Substitutions in an antibody Fv modelled against a staphylococcal monooxygenase

A loop isoleucine, wedged against side chains from both antibody chains, stood out in the site on the target, antibiotic biosynthesis monooxygenase from Staphylococcus warneri. Nearby lay a helix and strands carrying both nonpolar and charged residues. All structures and effects on binding described here came from computation, not experiment.

Target sequence: MEDKRLFYNQPGVVIKMKAKEGRGQELFDLCLKAKHLEELGIDDPTDWVLCRSDEDNDVLLAFEFFRSDEAKDNHYSKPSTEDETNEIMELLADIPQRIDTHIVYSSETEK

Starting Fv: VH: QVQLQQWGAGLLKPSETLSLTCAVYGGSLRDGSFSWIRQPPGKGLEWIGEISHSGRAHYNPSLKSRVTMSVDTSKNQFSLKVSSVTAADTAVYFCARKDLDQPSSEVWGKGTTVTVSS VL: QSVLTQPPSASGTPGQRVSISCSGSSSFLGRNFVWWYQQLPGTAPKLLIFLNNQRPSGVPDRFSGSKSGTSASLAISGLRSEDEADYYCAAGGLFGPGLVFGTGTKVTVL

The two are predicted to dock like this:
């Protein structure tokens, strides 16, 4: 069965991360590497976008969309390794901000 | 600086509904994420739940069936209800706020003592 | 069962280093991040350490945190009388929501 993408009421998140001063590129590279290493399982995002803030080079925004609320909850419950934890700790200035969302309109839904 | 002031009924009988309110001063609900934490007498802390200014909440799974949190943006307040209380719900209840831009910046209320009679 | 175990008490004299352990299962603590809270007598908790070893603004650097596998530790160097308090570890995911608190440790300054 082909996965639906960017549909009405699709659950998602917006994640805002702040790197330590001058460490924004390292944080971006780490997040991008992590996204590319994800297996495309039922609990992983159907779509994702990583953005850098034009206001602050040390701020990164991630936009992620999931097949269901259950998939989203399972995805964020996945274990981290000690190495992954240590890498992100070295770069983060604070706890990431998470905003849970649902799509209310997408140009893809016009298809 | 942001400050929290909390209140609610302190003495309840079993099966009643606990209702607590926390008011935010020196800042807007829109700038924070809001939590309730409780501490039974002489015991440790237990996270109850967290709510955003839009009313989206997440609850401790062990309490989820009995807990409801809400916000009142017109009064700059958020609230906790715990239904069907028993003596096990006797505790000091704290409200807390994390700043959305800097979540490690936390402000806590002074606590409200709630006693459920046997 | 998600349980974070701490020693019930620890003590030291002014100027000494005191360490508090926080132990949990590999399925929970080994996969999550650690916070530490200080609770002075009769007051609300205060965040000392977040994300295993980071200090919020205003927390002195004599408080330090570490985490390895299923164990985390808070160290208080240069112990002072005002450090006499209860200390709680807590664990949770990087993206929330919520925390599981440890059993608590009473630190006494002799």
């Amino acid at each position: 069965m082909e996965d639906k993408r960017l549909f009405y009421n699709q659950p998602g998140v917006v994640i805002k991360m702040k790197a330590k001063e001058g460490r924004g590129q390292e944080l971006f590279d780490l997040c991008l590497k992590a996204k590319h290493l994800e297996e495309l399982g039922i609990d992983d995002p159907t779509d994702w976008v990583l953005c850098r803030s034009d206001e602050d080079n040390d701020v990164l925004l991630a936009f992620e969309f999931f097949r269901s609320d259950e998939a989203k909850d399972n995805h964020y419950s996945k274990p981290s390794t000690e190495d992954e934890t240590n890498e992100i700790m070295e770069l983060l200035a604070d706890i990431p901000q998470r905003i849970d969302t649902h799509i209310v309109y997408s140009s893809e839904t016009e298809k | 600086q942001v400050q929290l002031q909390q209140w609610g009924a302190g003495l309840l009988k079993p099966s009643e509904t606990l209702s607590l309110t926390c008011a935010v001063y020196g800042g807007s609900l829109r700038d924070g994420s809001f939590s309730w934490i409780r501490q039974p007498p002489g015991k440790g802390l237990e996270w109850i739940g967290e709510i955003s200014h839009s009313g989206r909440a997440h609850y401790n799974p062990s309490l989820k069936s009995r807990v409801t949190m809400s916000v009142d943006t017109s009064k700059n307040q958020f609230s906790l209800k715990v239904s069907s209380v028993t003596a096990a719900d006797t505790a000091v209840y704290f409200c807390a706020r994390k700043d959305l831009d800097q979540p490690s910046s936390e402000v806590w209320g002074k606590g409200t003592t709630v006693t459920v009679s046997s | 069962q998600s349980v974070l175990t701490q020693p019930p008490s620890a003590s030291g004299t002014p100027g000494q280093r005191v360490s508090i352990s926080c132990s949990g299962s590999s399925s929970f603590l080994g996969r999550n991040f650690v916070w530490w809270y200080q609770q002075l007598p009769g007051t609300a908790p205060k965040l000392l350490i977040f994300l295993n070893n980071q200090r919020p603004s205003g927390v002195p650097d004599r408080f330090s945190g570490s985490k390895s596998g299923t164990s985390a530790s808070l160290a208080i160097s240069g112990l002072r009388s005002e450090d006499e308090a209860d200390y709680y570890c807590a664990a949770g995911g990087l993206f929330g929501p919520g925390l599981v608190f440890g059993t608590g440790t009473k630190v006494t300054v002799l």

Binder residues carry H: for the heavy chain or L: for the light chain, and target residues have no prefix. Numbering is sequential along each chain, not by an antibody scheme. Each mutant was built on and compared with the reference, the best design up to that point, initially the starting Fv.

Leucine in place of L:Phe33, in CDR-L1, was favored by the calculation and became the reference. The ring had rested on Thr85 and Ile88 of the target helix, whereas leucine lay against Thr85 and Met89. The smaller side chain may have fitted the helix better, although L:Asn53 lost its packing with Met89 and L:Phe95 with Met17.

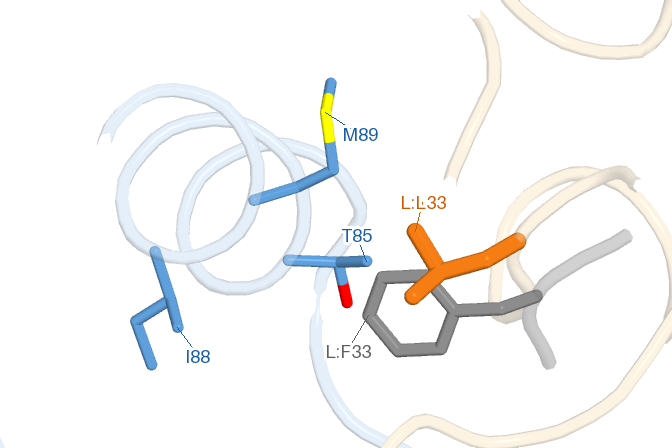
Leucine in place of L:Phe33 beside Thr85, Ile88 and Met89, with the old side chain gray, the new one orange and target residues blue. Throughout, dashed lines are the polar contacts of just the one model drawn; the description keeps to bonds found in a majority of the models.

Leucine in place of H:Pro103 (CDR-H3), with asparagine in place of L:Leu51 (CDR-L2), was strongly disfavored. Proline had covered Asp94 and Ile95, and L:Leu51 had covered Met89, Leu92 and Ile95. No reliable complex emerged. A looser loop or a polar amide on a nonpolar patch could each have been responsible.

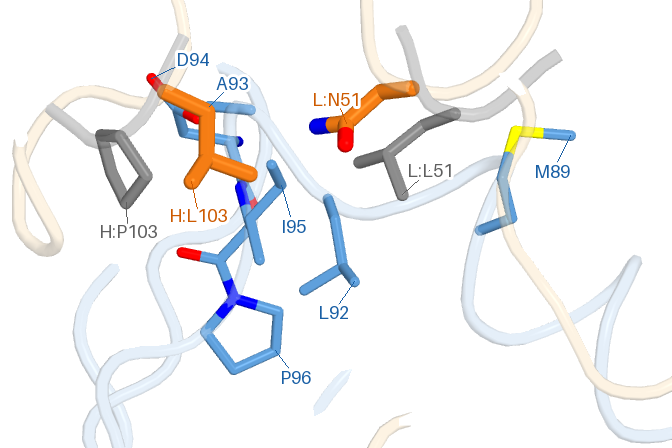
Leucine in place of H:Pro103 and asparagine in place of L:Leu51, overlaid on the reference pose near Met89, Asp94 and Ile95.

Tyrosine in place of H:Arg56 (CDR-H2) and valine in place of L:Gly96 (CDR-L3) were together favored and carried forward. Arginine had formed a salt bridge with Asp100 but sat near the positive Lys72 and Arg98. Tyrosine still lay against Asp100, presumably without that repulsion, while valine added contact with Tyr76. Elsewhere, L:Gln54 gained a hydrogen bond to the Leu92 backbone and L:Phe95 recovered Met17.

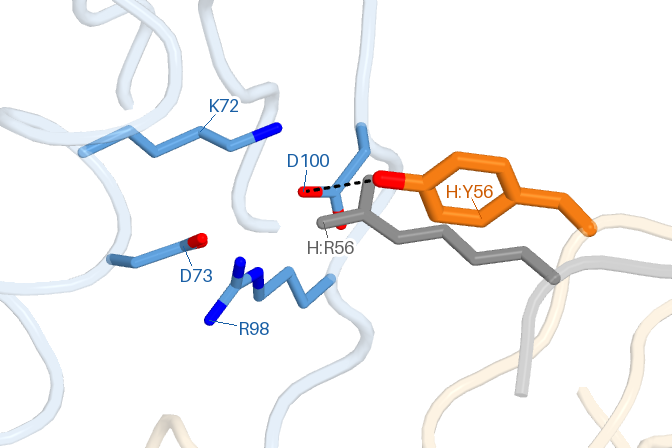
Tyrosine in place of H:Arg56 near Lys72, Arg98 and Asp100.

A mutant with tyrosine in place of H:His58 (CDR-H2), isoleucine in place of L:Phe50 (framework) and glutamate in place of L:Leu94 (CDR-L3) was strongly disfavored by the calculation. Tyrosine gained a hydrogen bond to Asp100. However, the packing of L:Phe50 on Asp94 and Ile95 and of L:Leu94 on Leu92 and Pro96 largely disappeared, and L:Leu51 lost Ile95. Uncovering this loop probably outweighed the new bond.

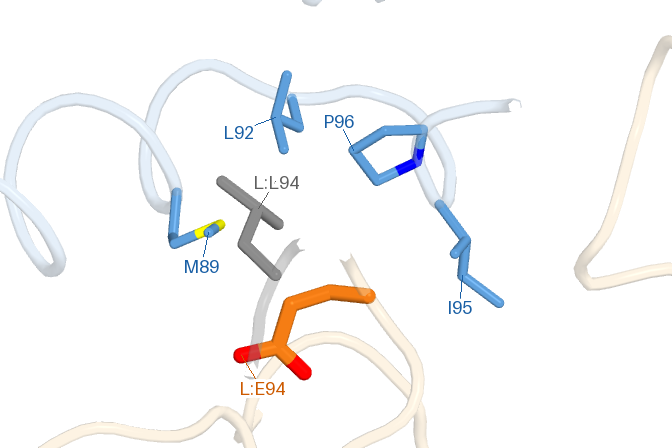
Glutamate in place of L:Leu94 near Met89, Leu92, Ile95 and Pro96.

Glutamate in place of H:Asp101 (CDR-H3), with lysine in place of L:Asn53 (CDR-L2), was favored and gave the new reference. Both old residues had only grazed the target. Glutamate now formed a salt bridge with Lys16, and lysine another with Glu90. Longer side chains apparently brought complementary charges within reach, though their separate contributions were unresolved.

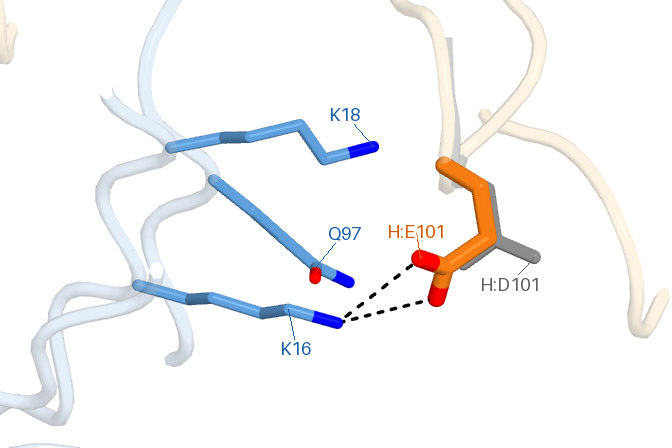
Glutamate in place of H:Asp101 near Lys16, Lys18 and Gln97.

Valine in place of H:Ser104 (CDR-H3) and histidine in place of L:Leu51 were heavily disfavored as a pair, and the model could not place the mutant with confidence. Serine had hydrogen-bonded to Asp94 through both backbone and side chain, while leucine had met Met89, Asp94 and Ile95. Losing either the hydroxyl or the aliphatic surface may have mattered.

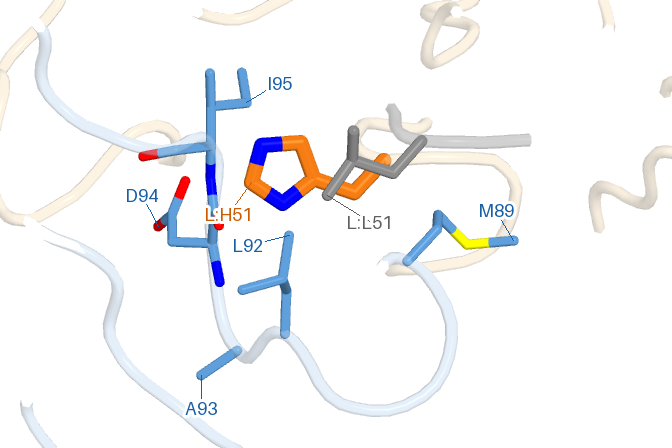
Histidine in place of L:Leu51, overlaid on the reference pose near Met89, Asp94 and Ile95.

Arginine in place of H:Glu101, glycine in place of H:Ser104 and glutamate in place of L:Leu94 made a strongly disfavored mutant with no dependable pose. Plausible costs included a positive charge facing Lys16, loss of the hydroxyl bond to Asp94, and a carboxylate where leucine had nestled among Ile88, Leu92 and Pro96.

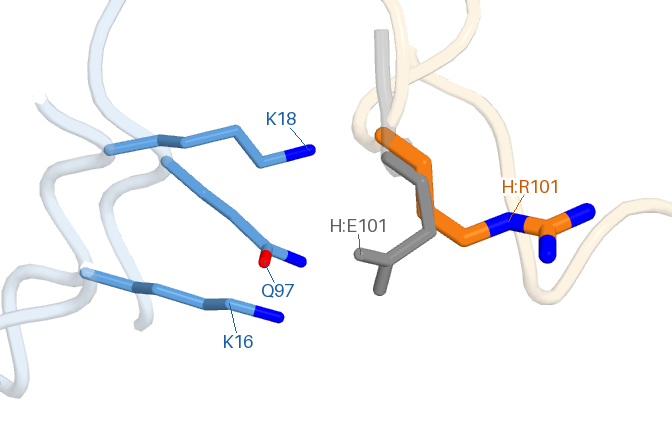
Arginine in place of H:Glu101, overlaid on the reference pose near Lys16, Lys18 and Gln97.

Serine in place of L:Gly30 (CDR-L1), with tryptophan in place of L:Phe95 (CDR-L3), was about neutral, so the reference stood. Serine only skimmed Thr81 and Glu82. Tryptophan kept the contacts with Ile15, Met17, Tyr76 and Pro96 and the backbone hydrogen bond to Arg98, and added Ile88. This pocket seemed to accept a larger ring without rewarding it.

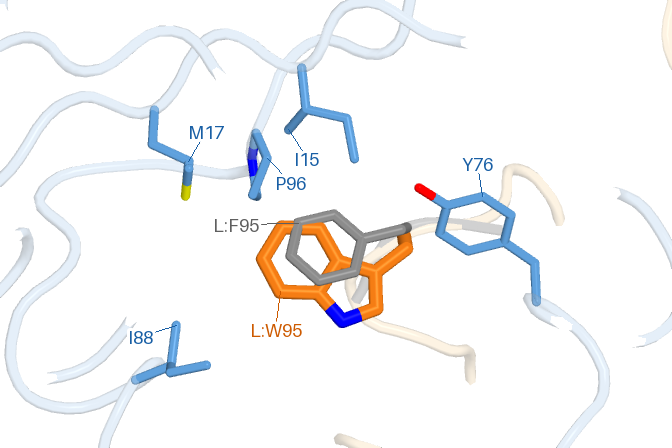
Tryptophan in place of L:Phe95 among Ile15, Met17, Tyr76, Ile88 and Pro96.

Isoleucine in place of H:Glu101, leucine in place of L:Phe50 and tyrosine in place of L:Phe95 were sharply disfavored by the calculation. Without a trustworthy complex, the causes could only be inferred. Isoleucine could not pair with Lys16, leucine removed the ring over Asp94 and Ile95, and tyrosine brought a hydroxyl to a largely nonpolar pocket.

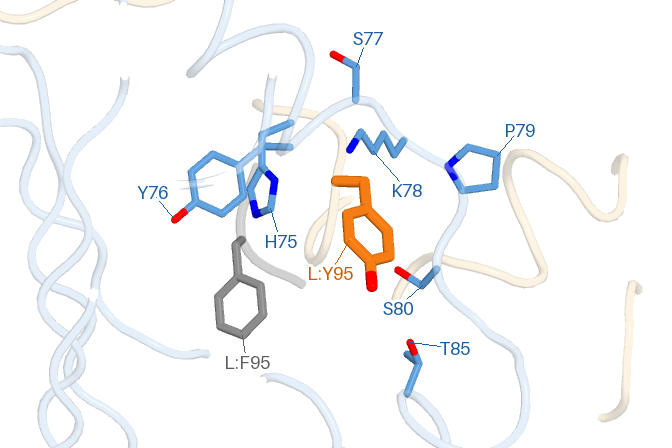
Tyrosine in place of L:Phe95, overlaid on the reference pose with Tyr76, Pro79 and Thr85 among the residues drawn.

Arginine in place of L:Gly30, threonine in place of L:Asn52 (CDR-L2) and lysine in place of L:Gly93 (CDR-L3) were favored and all retained. Arginine turned a faint contact with Glu82 into a salt bridge, threonine stayed on Met89, and lysine brushed the stretch from Tyr76 to Pro79. L:Leu51 lost Met89. The new charge pair may have helped, but it was not tested alone.

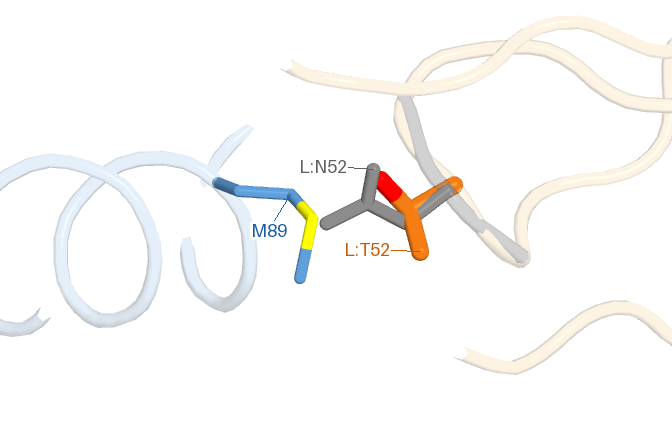
Threonine in place of L:Asn52 beside Met89.

Asparagine in place of H:Leu100 (CDR-H3), with aspartate in place of L:Arg31 and arginine in place of L:Asn32 (both CDR-L1), was favored by the calculation and became the reference. L:Arg31 had leaned on Pro79, whereas aspartate hydrogen-bonded to the Ser80 backbone. H:Asn100 and L:Arg32 made only glancing contacts. L:Lys93 gained hydrogen bonds to the backbone of Ser77 and Lys78, while L:Arg30 lost its salt bridge and L:Leu51 lost Leu92. Bonding to the loop backbone may have more than repaid those losses.

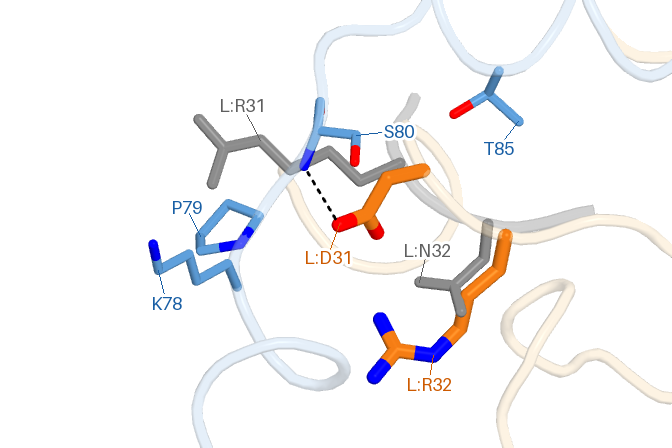
Aspartate in place of L:Arg31 and arginine in place of L:Asn32 near Lys78, Pro79, Ser80 and Thr85.

Arginine in place of H:Gln102 (CDR-H3), valine in place of L:Leu33 and threonine in place of L:Val96 made little difference and were not kept. Arginine, like glutamine, hardly reached Asp94. Valine held Met89 but lost Thr85, threonine loosened from Tyr76, and L:Leu94 lost Pro96. L:Leu51 regained Met89, but the contacts did not clearly explain the tie.

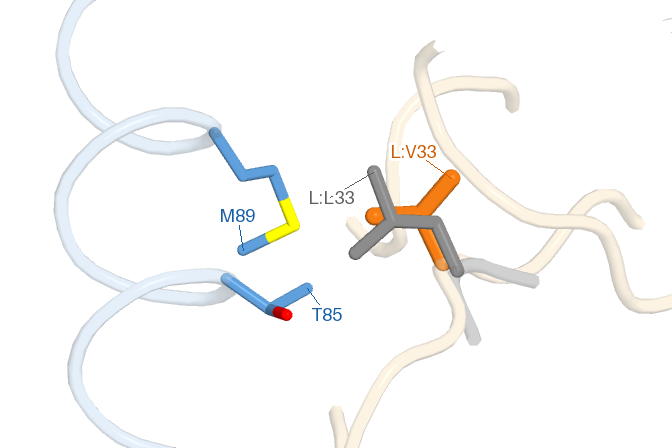
Valine in place of L:Leu33 beside Thr85 and Met89.

Histidine in place of H:Ser104, with glutamate in place of L:Pro97 (CDR-L3), was neither favored nor disfavored, leaving the reference unchanged. Histidine preserved both hydrogen bonds to Asp94, suggesting that bonding mattered more here than size. Glutamate found no stable partner where proline had grazed Arg98, and H:Tyr56 gained a hydrogen bond to Asp100.

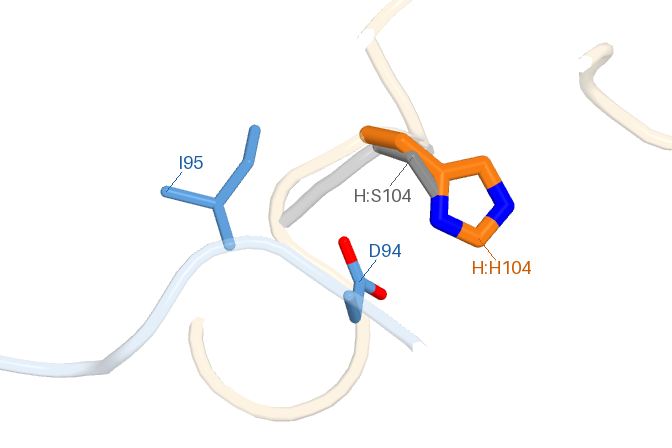
Histidine in place of H:Ser104 beside Asp94 and Ile95.

Arginine in place of H:Gln102 and valine in place of L:Leu33, this time with L:Val96 intact, came out about level and were set aside. Valine again gave up Thr85, perhaps offset by new contacts that included L:Leu51 with Met89 and L:Lys67 with Asn86. Comparison with the earlier triple mutant suggested that threonine in place of L:Val96 had mattered little.

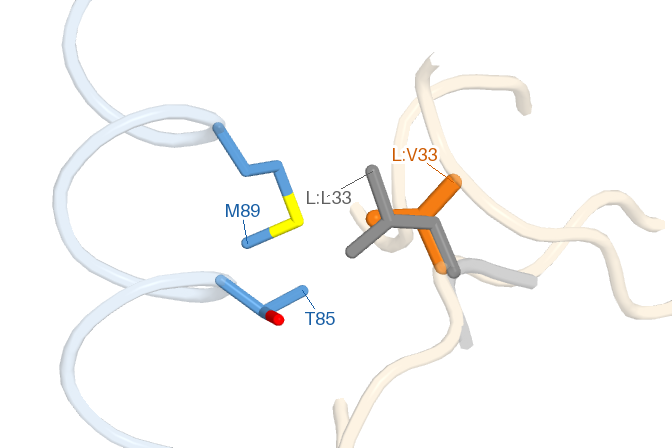
Valine in place of L:Leu33 in the double mutant, with Thr85 and Met89.

Serine in place of H:Glu101, histidine in place of L:Leu51 and tryptophan in place of L:Phe95 were strongly disfavored. The Lys16 salt bridge vanished, histidine lay against the nonpolar Met89, Leu92 and Ile95, and L:Thr52 lost Met89. Tryptophan made the same contacts as in the earlier neutral mutant, so the other two substitutions were the likelier causes.

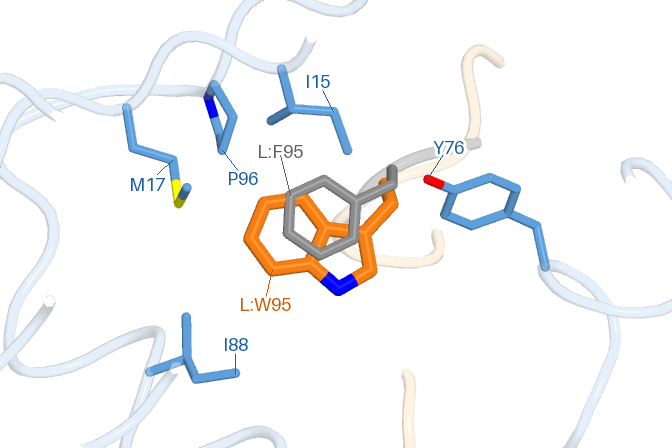
Tryptophan in place of L:Phe95, surrounded by Ile15, Met17, Tyr76, Ile88 and Pro96.

Valine in place of L:Pro97 left the calculation essentially indifferent and was not adopted. Both residues merely brushed Arg98, consistent with a peripheral position. The hydrogen bond from H:Tyr56 to Asp100 reappeared, again without evident benefit.

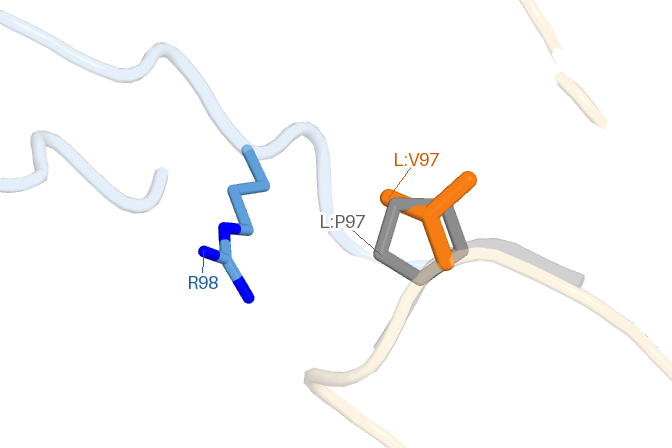
Valine in place of L:Pro97 near Arg98.

Arginine in place of both H:His58 and L:Leu51, with tryptophan in place of L:Lys93, was heavily disfavored and yielded no credible pose. The arginines may have put positive charge near Arg98 and against the nonpolar Ile95, respectively. Tryptophan also removed the amino group suited to the backbone carbonyls of Ser77 and Lys78.

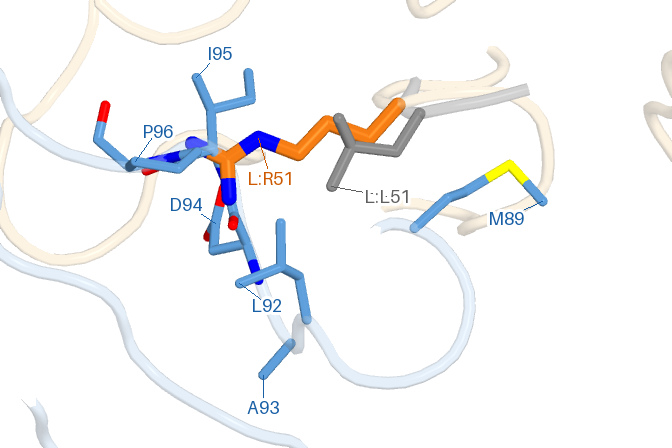
Arginine in place of L:Leu51, overlaid on the reference pose near Met89, Leu92, Asp94 and Ile95.

Methionine in place of L:Leu33, with valine in place of L:Leu51, was disfavored by the calculation. Methionine preserved contact with Thr85 and Met89, but valine lay on Met89 instead of Asp94 and Ile95. Its shorter reach was a plausible cause, despite new contacts from L:Arg30 to Ser80 and Thr81.

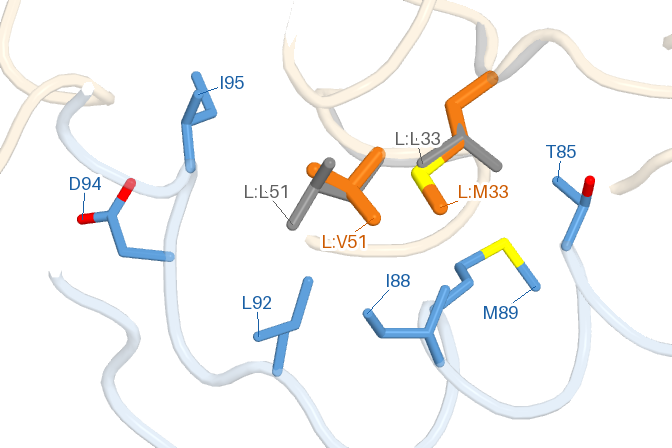
Methionine in place of L:Leu33 and valine in place of L:Leu51 near Thr85, Met89, Asp94 and Ile95.

The best design overall was the mutant that introduced H:Asn100, L:Asp31 and L:Arg32. It also inherited H:Tyr56, H:Glu101, L:Arg30, L:Leu33, L:Thr52, L:Lys53, L:Lys93 and L:Val96. The calculation strongly favored it over the start and predicted its interface with confidence.

Final Fv: VH: QVQLQQWGAGLLKPSETLSLTCAVYGGSLRDGSFSWIRQPPGKGLEWIGEISHSGYAHYNPSLKSRVTMSVDTSKNQFSLKVSSVTAADTAVYFCARKDNEQPSSEVWGKGTTVTVSS VL: QSVLTQPPSASGTPGQRVSISCSGSSSFLRDRLVWWYQQLPGTAPKLLIFLTKQRPSGVPDRFSGSKSGTSASLAISGLRSEDEADYYCAAGKLFVPGLVFGTGTKVTVL

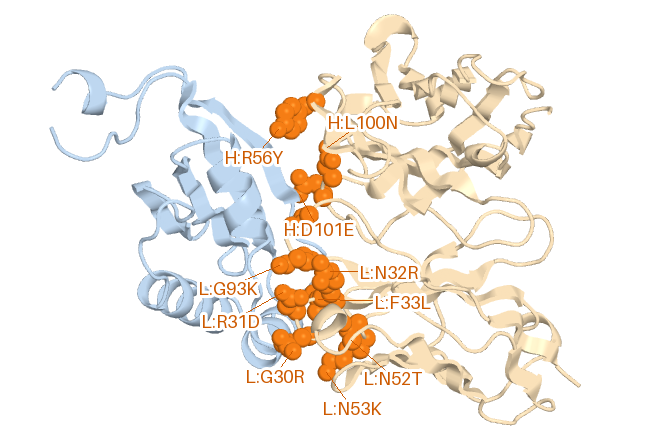
The final complex, with the target pale blue, the binder pale orange and side chains that differ from the start as orange spheres.

The predictions favored a nonpolar core on this target. L:Trp35, L:Phe50, L:Leu51 and H:Pro103 surrounded Ile95, L:Leu94 covered Ile88, Leu92 and Pro96, and an aromatic ring at L:95 filled the pocket by Ile15, Met17 and Tyr76. Against the helix, leucine was preferred to phenylalanine at L:33, the only gain traced to a single substitution.

Around that core, favored designs offered matched polar partners: glutamate at H:101 for Lys16, lysine at L:53 for Glu90, a hydrogen-bonding side chain at H:104 for Asp94, and L:Asp31 and L:Lys93 for the backbone from Ser77 to Ser80. They also carried an uncharged ring at H:56, near Lys72 and Arg98. Substitutions at H:102 and L:97 changed little. The predictions argued against replacing L:Leu51 or L:Phe50, putting glutamate at L:94, or removing the acid at H:101. Every such mutant was disfavored, although each carried other substitutions too.